Tuning a minibinder against a bacterial DUF507 protein

A tryptophan with a broad, flat ring sits on one helix of this target, a bacterial DUF507 family protein. Leucines and acidic residues lie nearby, and a neighboring helix mixes leucines with arginines. The starting binder, 69 residues long, laid two helices across this surface.

Target sequence: MRLSEERIEVLAGRLADRLLDEELVDITVSERAFMDLLEVWITRDLEIEEEINEAAVARLESYSRKIEHGTSEWEALLDKAKEELARSRGYVIR

Starting binder: QSARERKMERMREIMREEFSLAIAEEEEEEKSSSSPSEEEEEEERLLRRLAARLIAYVDIVFFFRPSSR

Here is the predicted structure of the unmutated complex.
């Protein structure tokens, strides 16, 4: 995961604070519950991103033709594999 | 509509700022030397994708709940 759990907790708190302070969202839940929702959502999203990346790498490594890591071909095929895997899960990769 | 668009743009700015800060702080704690431009580009793409998805989630959950419904 690209961010630690502690960093995600801080991030969610700062986001919730700023969004509510500037009145950018209308919530019916407590501010604490809103912070918790953001934290859980961000954690899940980063976990899914990591899973897709790992699956895409595994797909490319399973090819009978070996594709050298760090080449433009590797990067292009990896991006394509990530997009296909994300689409099957309803996840957006750009 | 114009006010809604400004709110959406402001949310994007906030998320971009906070995610960039969080990623930068994480890198400072782990190690100091690597190829910063490539890592910055990859992290920027991840940040943009995550922010877009989070904004969509917040918009659906919190902007579709008007008091009149």
């Amino acid at each position: 995961m690209r961010l630690s759990e502690e960093r995600i907790e801080v991030l969610a708190g700062r986001l919730a604070d700023r969004l509510l302070d500037e009145e950018l969202v209308d919530i019916t839940v407590s501010e604490r519950a809103f912070m918790d929702l953001l934290e859980v959502w961000i954690t899940r999203d980063l976990e899914i991103e990591e899973e897709i990346n790992e699956a895409a790498v595994a797909r490319l490594e399973s090819y009978s033709r070996k594709i050298e890591h760090g080449t433009s071909e590797w990067e292009a095929l990896l991006d394509k594999a990530k997009e296909e895997l994300a689409r099957s899960r309803g996840y957006v990769i750009r | 509509q114009s006010a809604r668009e400004r709110k959406m743009e402001r949310m994007r700015e906030i998320m971009r700022e906070e995610f960039s800060l969080a990623i930068a702080e994480e890198e400072e704690e782990e190690k100091s030397s690597s190829s910063p431009s490539e890592e910055e580009e990859e992290e920027e793409r991840l940040l943009r994708r995550l922010a877009a998805r989070l904004i969509a989630y917040v918009d659906i959950v919190f902007f579709f709940r008007p008091s009149s419904r």

All structures and binding effects described here were computed, not measured. Each mutant was built on the incumbent, the best design up to that point, and compared with it.

1. R53Y was predicted to be deleterious. Arg53, on the binder's second helix, had formed salt bridges with the target's Asp45 and Glu49, hydrogen-bonded to Tyr91 and the Val92 backbone, and leaned on Trp41. Tyrosine only grazed Trp41. This acidic pocket probably favored a long, positively charged hydrogen-bond donor.

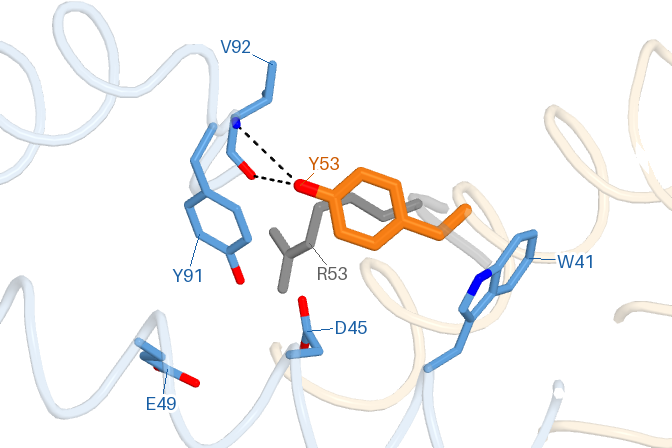
R53Y beside the target's Trp41, Asp45, Glu49, Tyr91 and Val92, with the old side chain gray, the new one orange and target residues blue. Dashes in these pictures mark polar contacts in a single prediction; the text counts only contacts that most of the models share.

2. Y57F came out neutral in the prediction. One turn along the same helix, phenylalanine kept the tyrosine's contact with the target's Trp41 and also reached Leu37. The hydroxyl apparently contributed little, and the starting design remained the incumbent.

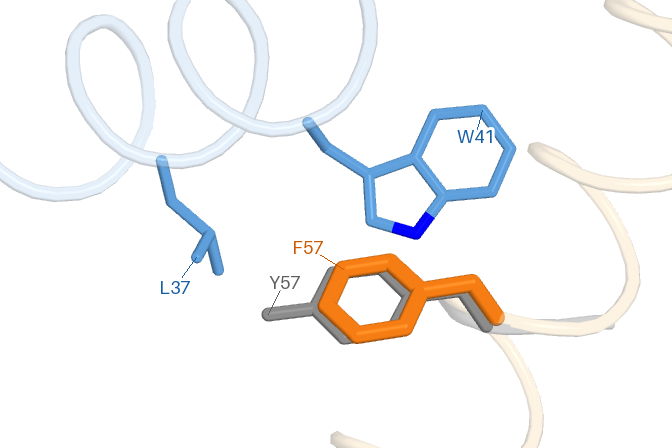
Y57F with the target's Leu37 and Trp41.

3. I23K was also predicted to be neutral and was not kept. Old and new side chains alike, on the binder's first helix, merely brushed the target's Leu3, which may explain why a charge was tolerated there.

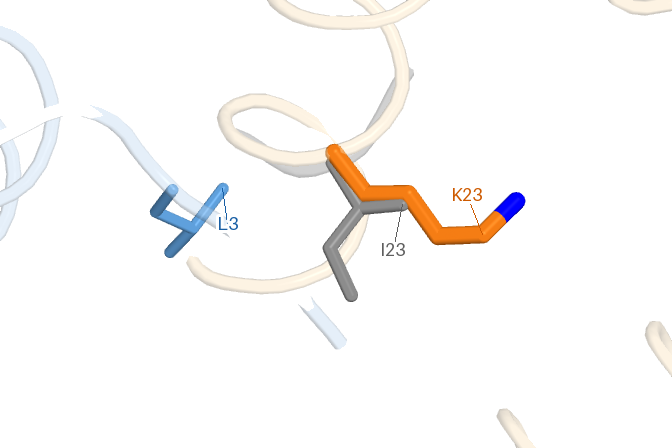
I23K with the target's Leu3.

4. K7P/E29H/L54K ranked far lower, and no reliable bound arrangement emerged. The binder's Lys7 had rested on the target's Leu24, Glu29 had paired with Arg7, and Leu54 had nestled against Trp41 and Ile42. A proline inside a helix and a charge in a greasy patch were both plausible culprits, but their effects could not be separated.

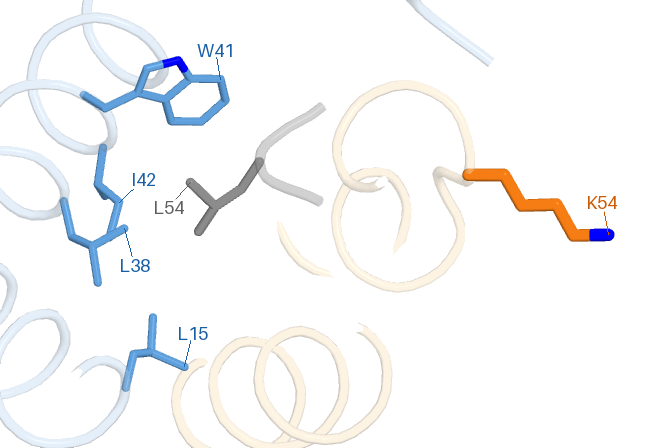
L54K laid onto the earlier design's pose, with the target's Leu15, Leu38, Trp41 and Ile42.

5. R48A was predicted to be neutral. Neither arginine nor alanine at this second-helix position made a lasting contact with the target, so there seemed little to lose. The incumbent stood.

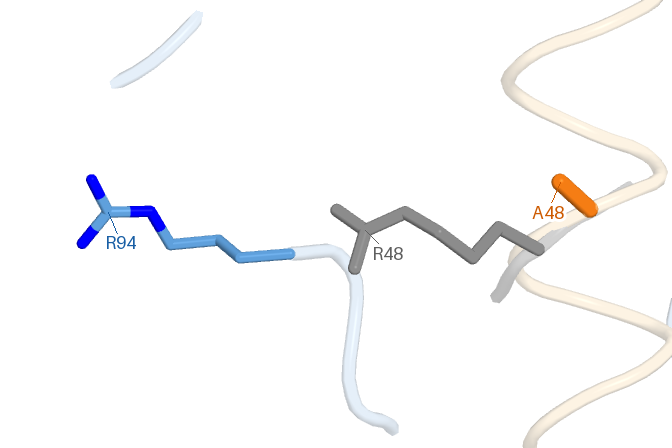
R48A with the target's Arg94.

6. Y57K was predicted to be beneficial and became the incumbent. Lysine still lay against the target's Trp41 and added a salt bridge to Asp45, while the binder's Val61 gained contact with the tryptophan as Leu50 and Arg53 lost theirs. Lysine probably suited the spot because its hydrocarbon stem could cover the ring while its charged tip found a partner.

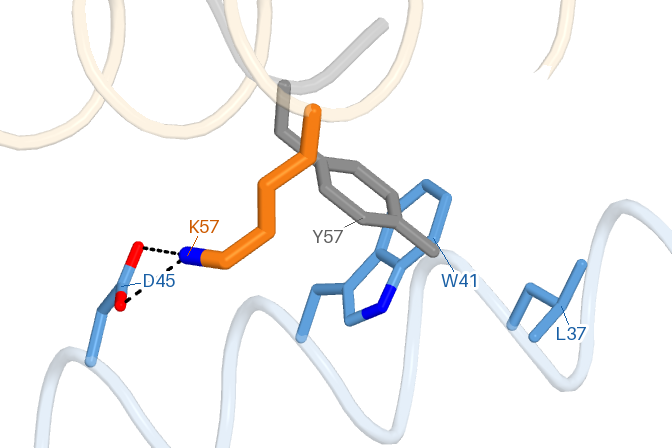
Y57K with the target's Leu37, Trp41 and Asp45.

7. I14Y/E18I/L54F ranked far below the new incumbent. The binder shifted: Tyr14 gained a hydrogen bond to the target's Glu22, but Ile18 could not keep the glutamate's salt bridges to Arg14 and Arg18. Phe54 left the target's Leu38, Trp41 and Ile42 for Leu15. The larger rings may have pushed the helices out of place, though no mutation was tested alone.

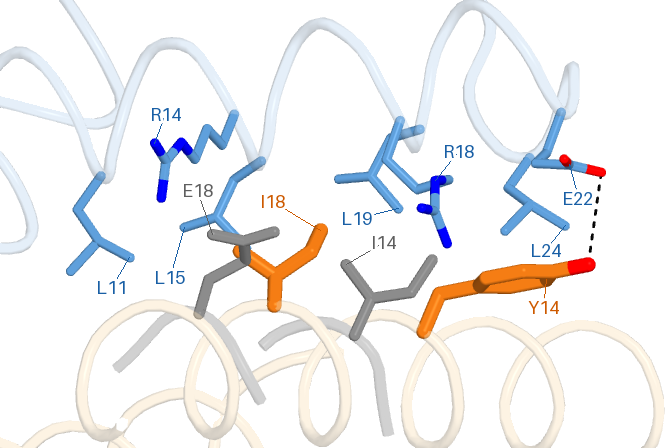
E18I and I14Y with the target's Arg14, Leu15, Arg18, Glu22 and Leu24.

8. I55T/K57E/V61T was predicted to be neutral and was set aside. Position 55 stayed clear of the target, and Thr61 touched Trp41 as valine had. Despite its reversed charge, Glu57 still lay on that ring, pairing with the target's Arg44 in place of Asp45. This suggested that either charge could serve, given a partner within reach.

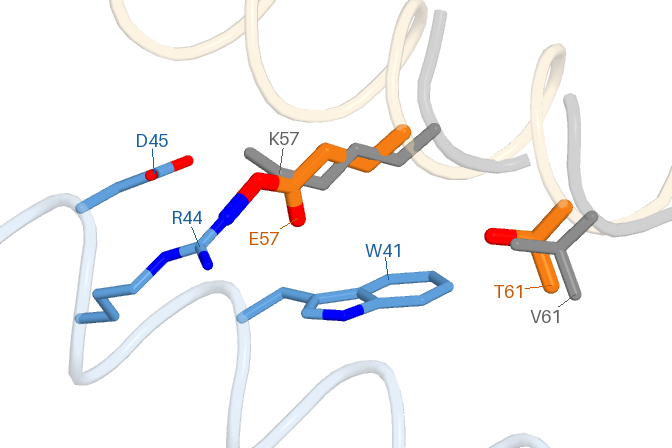
K57E and V61T with the target's Trp41, Arg44 and Asp45.

9. E18G/E38L/E42Q ranked level with the incumbent, which stayed. Glycine gave up the salt bridges to the target's Arg14 and Arg18. On the second helix, Leu38 replaced a like-charge encounter with the target's Glu75 by packing against it and Ser72, and Gln42 hydrogen-bonded to the Glu75 backbone. Gains may have offset losses, or the glutamate at 18 may have mattered little.

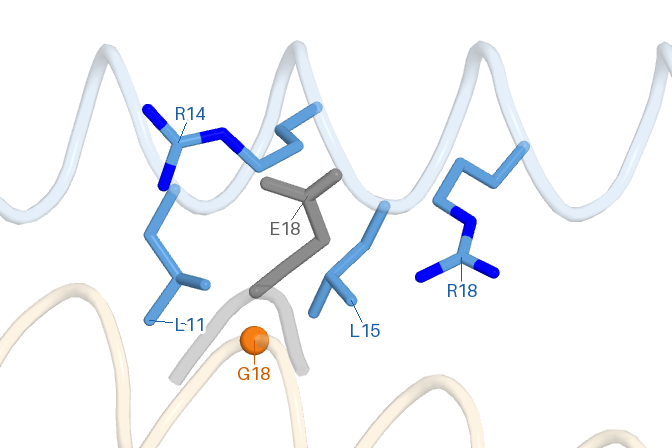
E18G with the target's Leu11, Arg14, Leu15 and Arg18.

10. R53Y, now alongside Lys57, was again predicted to be deleterious. Tyrosine lay against the target's Trp41 and Asp45 but lost the arginine's salt bridge to Asp45 and hydrogen bonds to Tyr91 and Val92. The binder's Lys57 also lost its bridge to Asp45, and a new one from Arg49 evidently did not compensate.

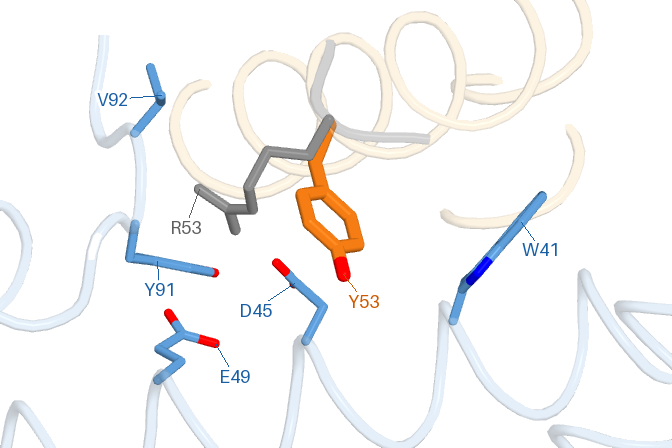
R53Y with the target's Trp41, Asp45, Glu49, Tyr91 and Val92.

11. R53I ranked lower too. The short, branched isoleucine hardly reached the target's Asp45 and Tyr91, although the binder's Arg49 picked up a hydrogen bond to the latter. With both aromatic and aliphatic replacements falling behind, arginine's charge and hydrogen bonding looked like the important features.

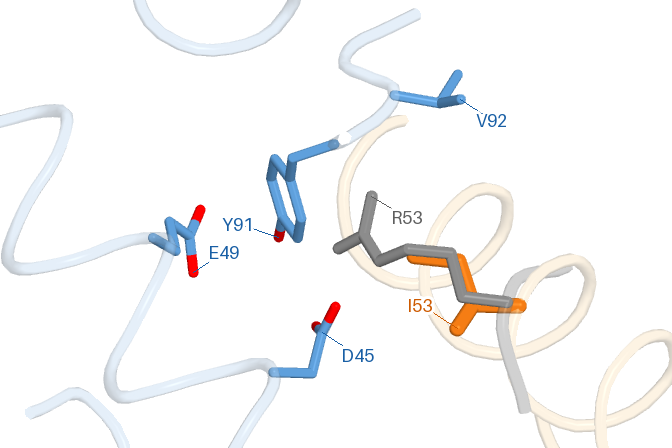
R53I with the target's Asp45, Glu49, Tyr91 and Val92.

12. L46V/R49S/K57R was predicted to be deleterious. Val46 lost touch with the target's Glu49, and Ser49 gave up both a salt bridge to that residue and packing against Ile93. The binder moved, and Arg57 left the target's Trp41 and Asp45 to skim Gly90 and Tyr91. Keeping a positive charge at 57 did not preserve its contacts, though any of the mutations could have caused the shift.

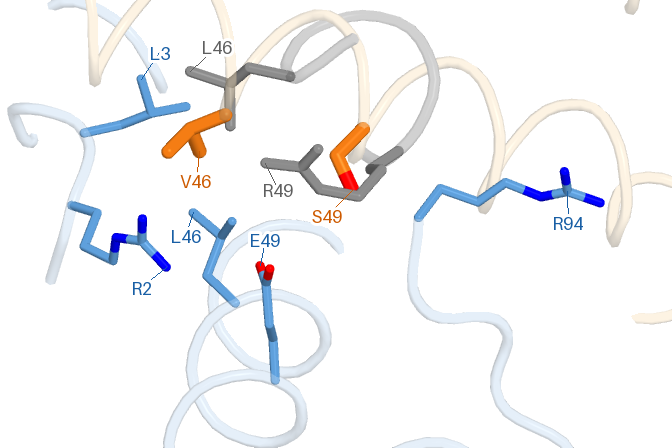
R49S and L46V, with the old binder laid onto the new pose, beside the target's Arg2, Leu3, Leu46, Glu49 and Arg94.

13. E17K/E18Y/R49K ranked far lower and could not be placed on the target with confidence. The binder's Glu17 and Glu18 had both paired with the target's Arg18, and Arg49 with Glu49. Removing both acids while adding a lysine beside the target's arginines plausibly caused repulsion, but the individual effects remained unknown.

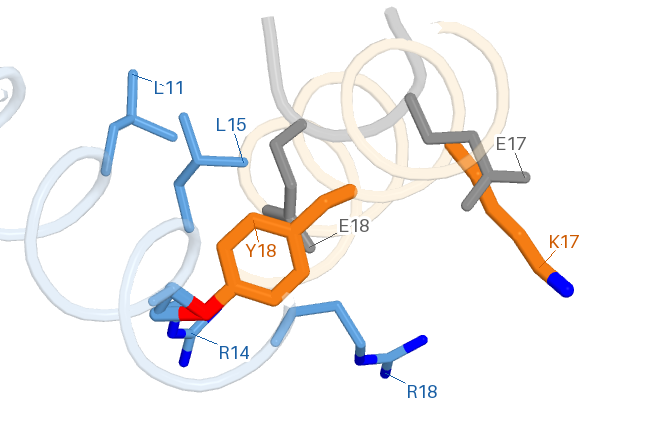
E18Y and E17K with the target's Leu11, Arg14, Leu15 and Arg18.

14. V61I was predicted to be deleterious. Near the end of the second helix, isoleucine touched the target's Trp41 just as valine had, and little changed elsewhere. The contacts did not explain the drop, although threonine, closer to valine in size, had been tolerated in mutant 8.

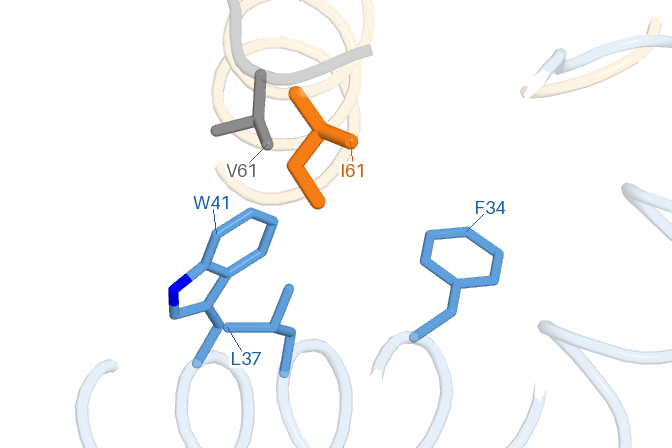
V61I with the target's Phe34, Leu37 and Trp41.

15. F62W also ranked lower. The binder's Phe62 had settled among the target's Ile27, Val29, Phe34 and Leu37, whereas tryptophan kept only Phe34. The larger ring probably fitted this hydrophobic hollow poorly.

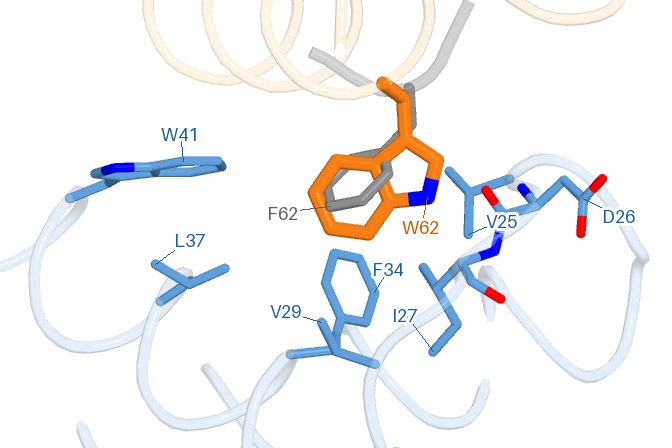
F62W with the target's Ile27, Val29, Phe34 and Leu37.

16. E18L/A52D/F63G was predicted to be beneficial and took over as incumbent. Leu18 lost the glutamate's salt bridges but still packed against the target's Arg14 and Leu15, while position 52 remained out of contact. Gly63, in the binder's tail, lightly touched the target's Leu24, Val25 and Asp26, and the binder's Arg65 gained a backbone-to-backbone hydrogen bond with Leu24. Glycine's flexibility may have let the tail settle there, but no single mutation could be credited.

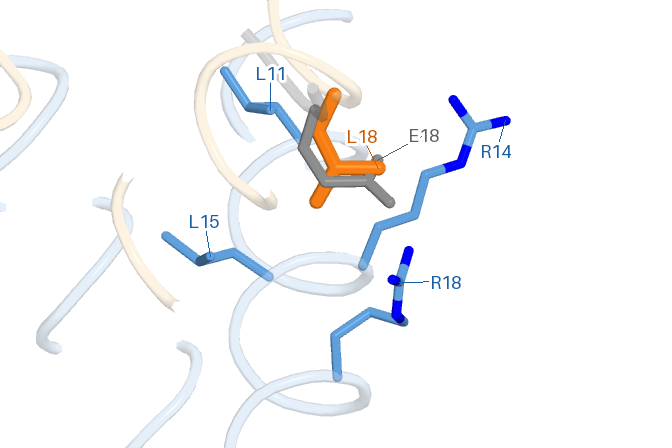
E18L with the target's Leu11, Arg14, Leu15 and Arg18.

17. A3E/M11L/R45K ranked far lower. Position 3 stayed away from the target, Leu11 touched the target's Leu19 as methionine had, and Lys45 lost only a glancing contact with Asp79. The binder's Leu54 also let go of the target's Ile42, but these small changes did not account for so large a fall.

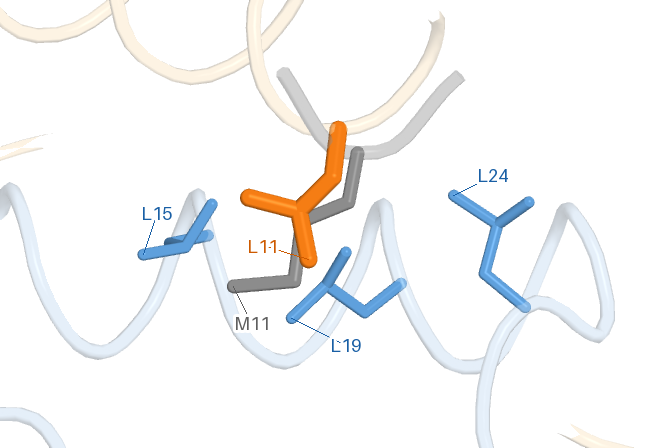
M11L with the target's Leu15, Leu19 and Leu24.

18. L21R was predicted to be neutral and was not adopted. The first-helix leucine had scarcely met the target's Arg14, and arginine brought a like charge close to it. Any repulsion was apparently mild, perhaps because the side chain could turn toward solvent.

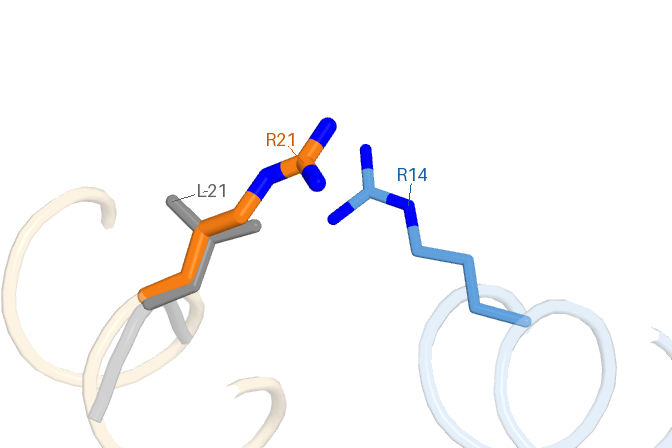
L21R with the target's Arg14.

The best design was mutant 16, carrying Y57K and E18L/A52D/F63G. It ranked far higher than the starting binder, and its interface was predicted with confidence.

Final binder: QSARERKMERMREIMRELFSLAIAEEEEEEKSSSSPSEEEEEEERLLRRLADRLIAKVDIVFGFRPSSR

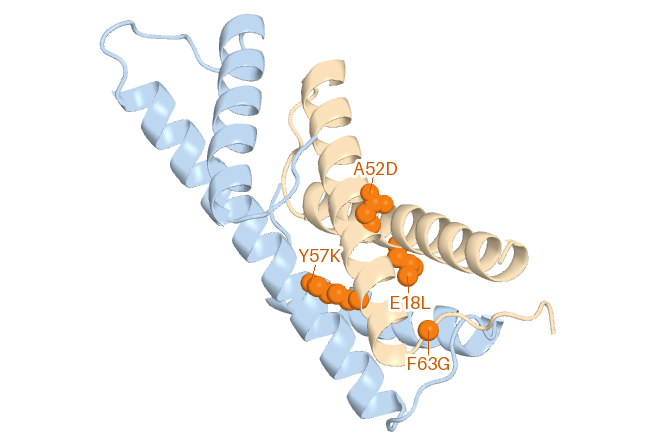
The final complex, with the target pale blue, the binder pale orange and side chains that differ from the start as orange spheres.

The predictions favored a binder that covered the target's Trp41 and paired with the charges beside it. The clearest preference was for arginine at binder position 53, reaching the target's Asp45, Glu49 and Tyr91. Position 57 did best with a flexible, charged side chain lying on Trp41: lysine outranked tyrosine, and glutamate held level in combination. Hydrophobic positions favored a close fit over bulk, with valine at 61 and phenylalanine at 62. Leu54 and Arg49 also carried the interface, though they were only changed together with other residues.

On the binder's first helix, the favored design set Met11, Met15, Leu18 and Phe19 against the target's leucines, and glutamates at 17, 25, 26 and 29 against its arginines. Position 18 did not need to be acidic. A tail with glycine at 63 followed the target's loop around Leu24, while positions 21, 23 and 48 tolerated the substitutions tried. The predictions argued against uncharged replacements at 53 and larger side chains at 61 or 62. Less certainly, they disfavored proline in the first helix, lysine or phenylalanine at 54, and lysine at 17 facing the target's Arg18.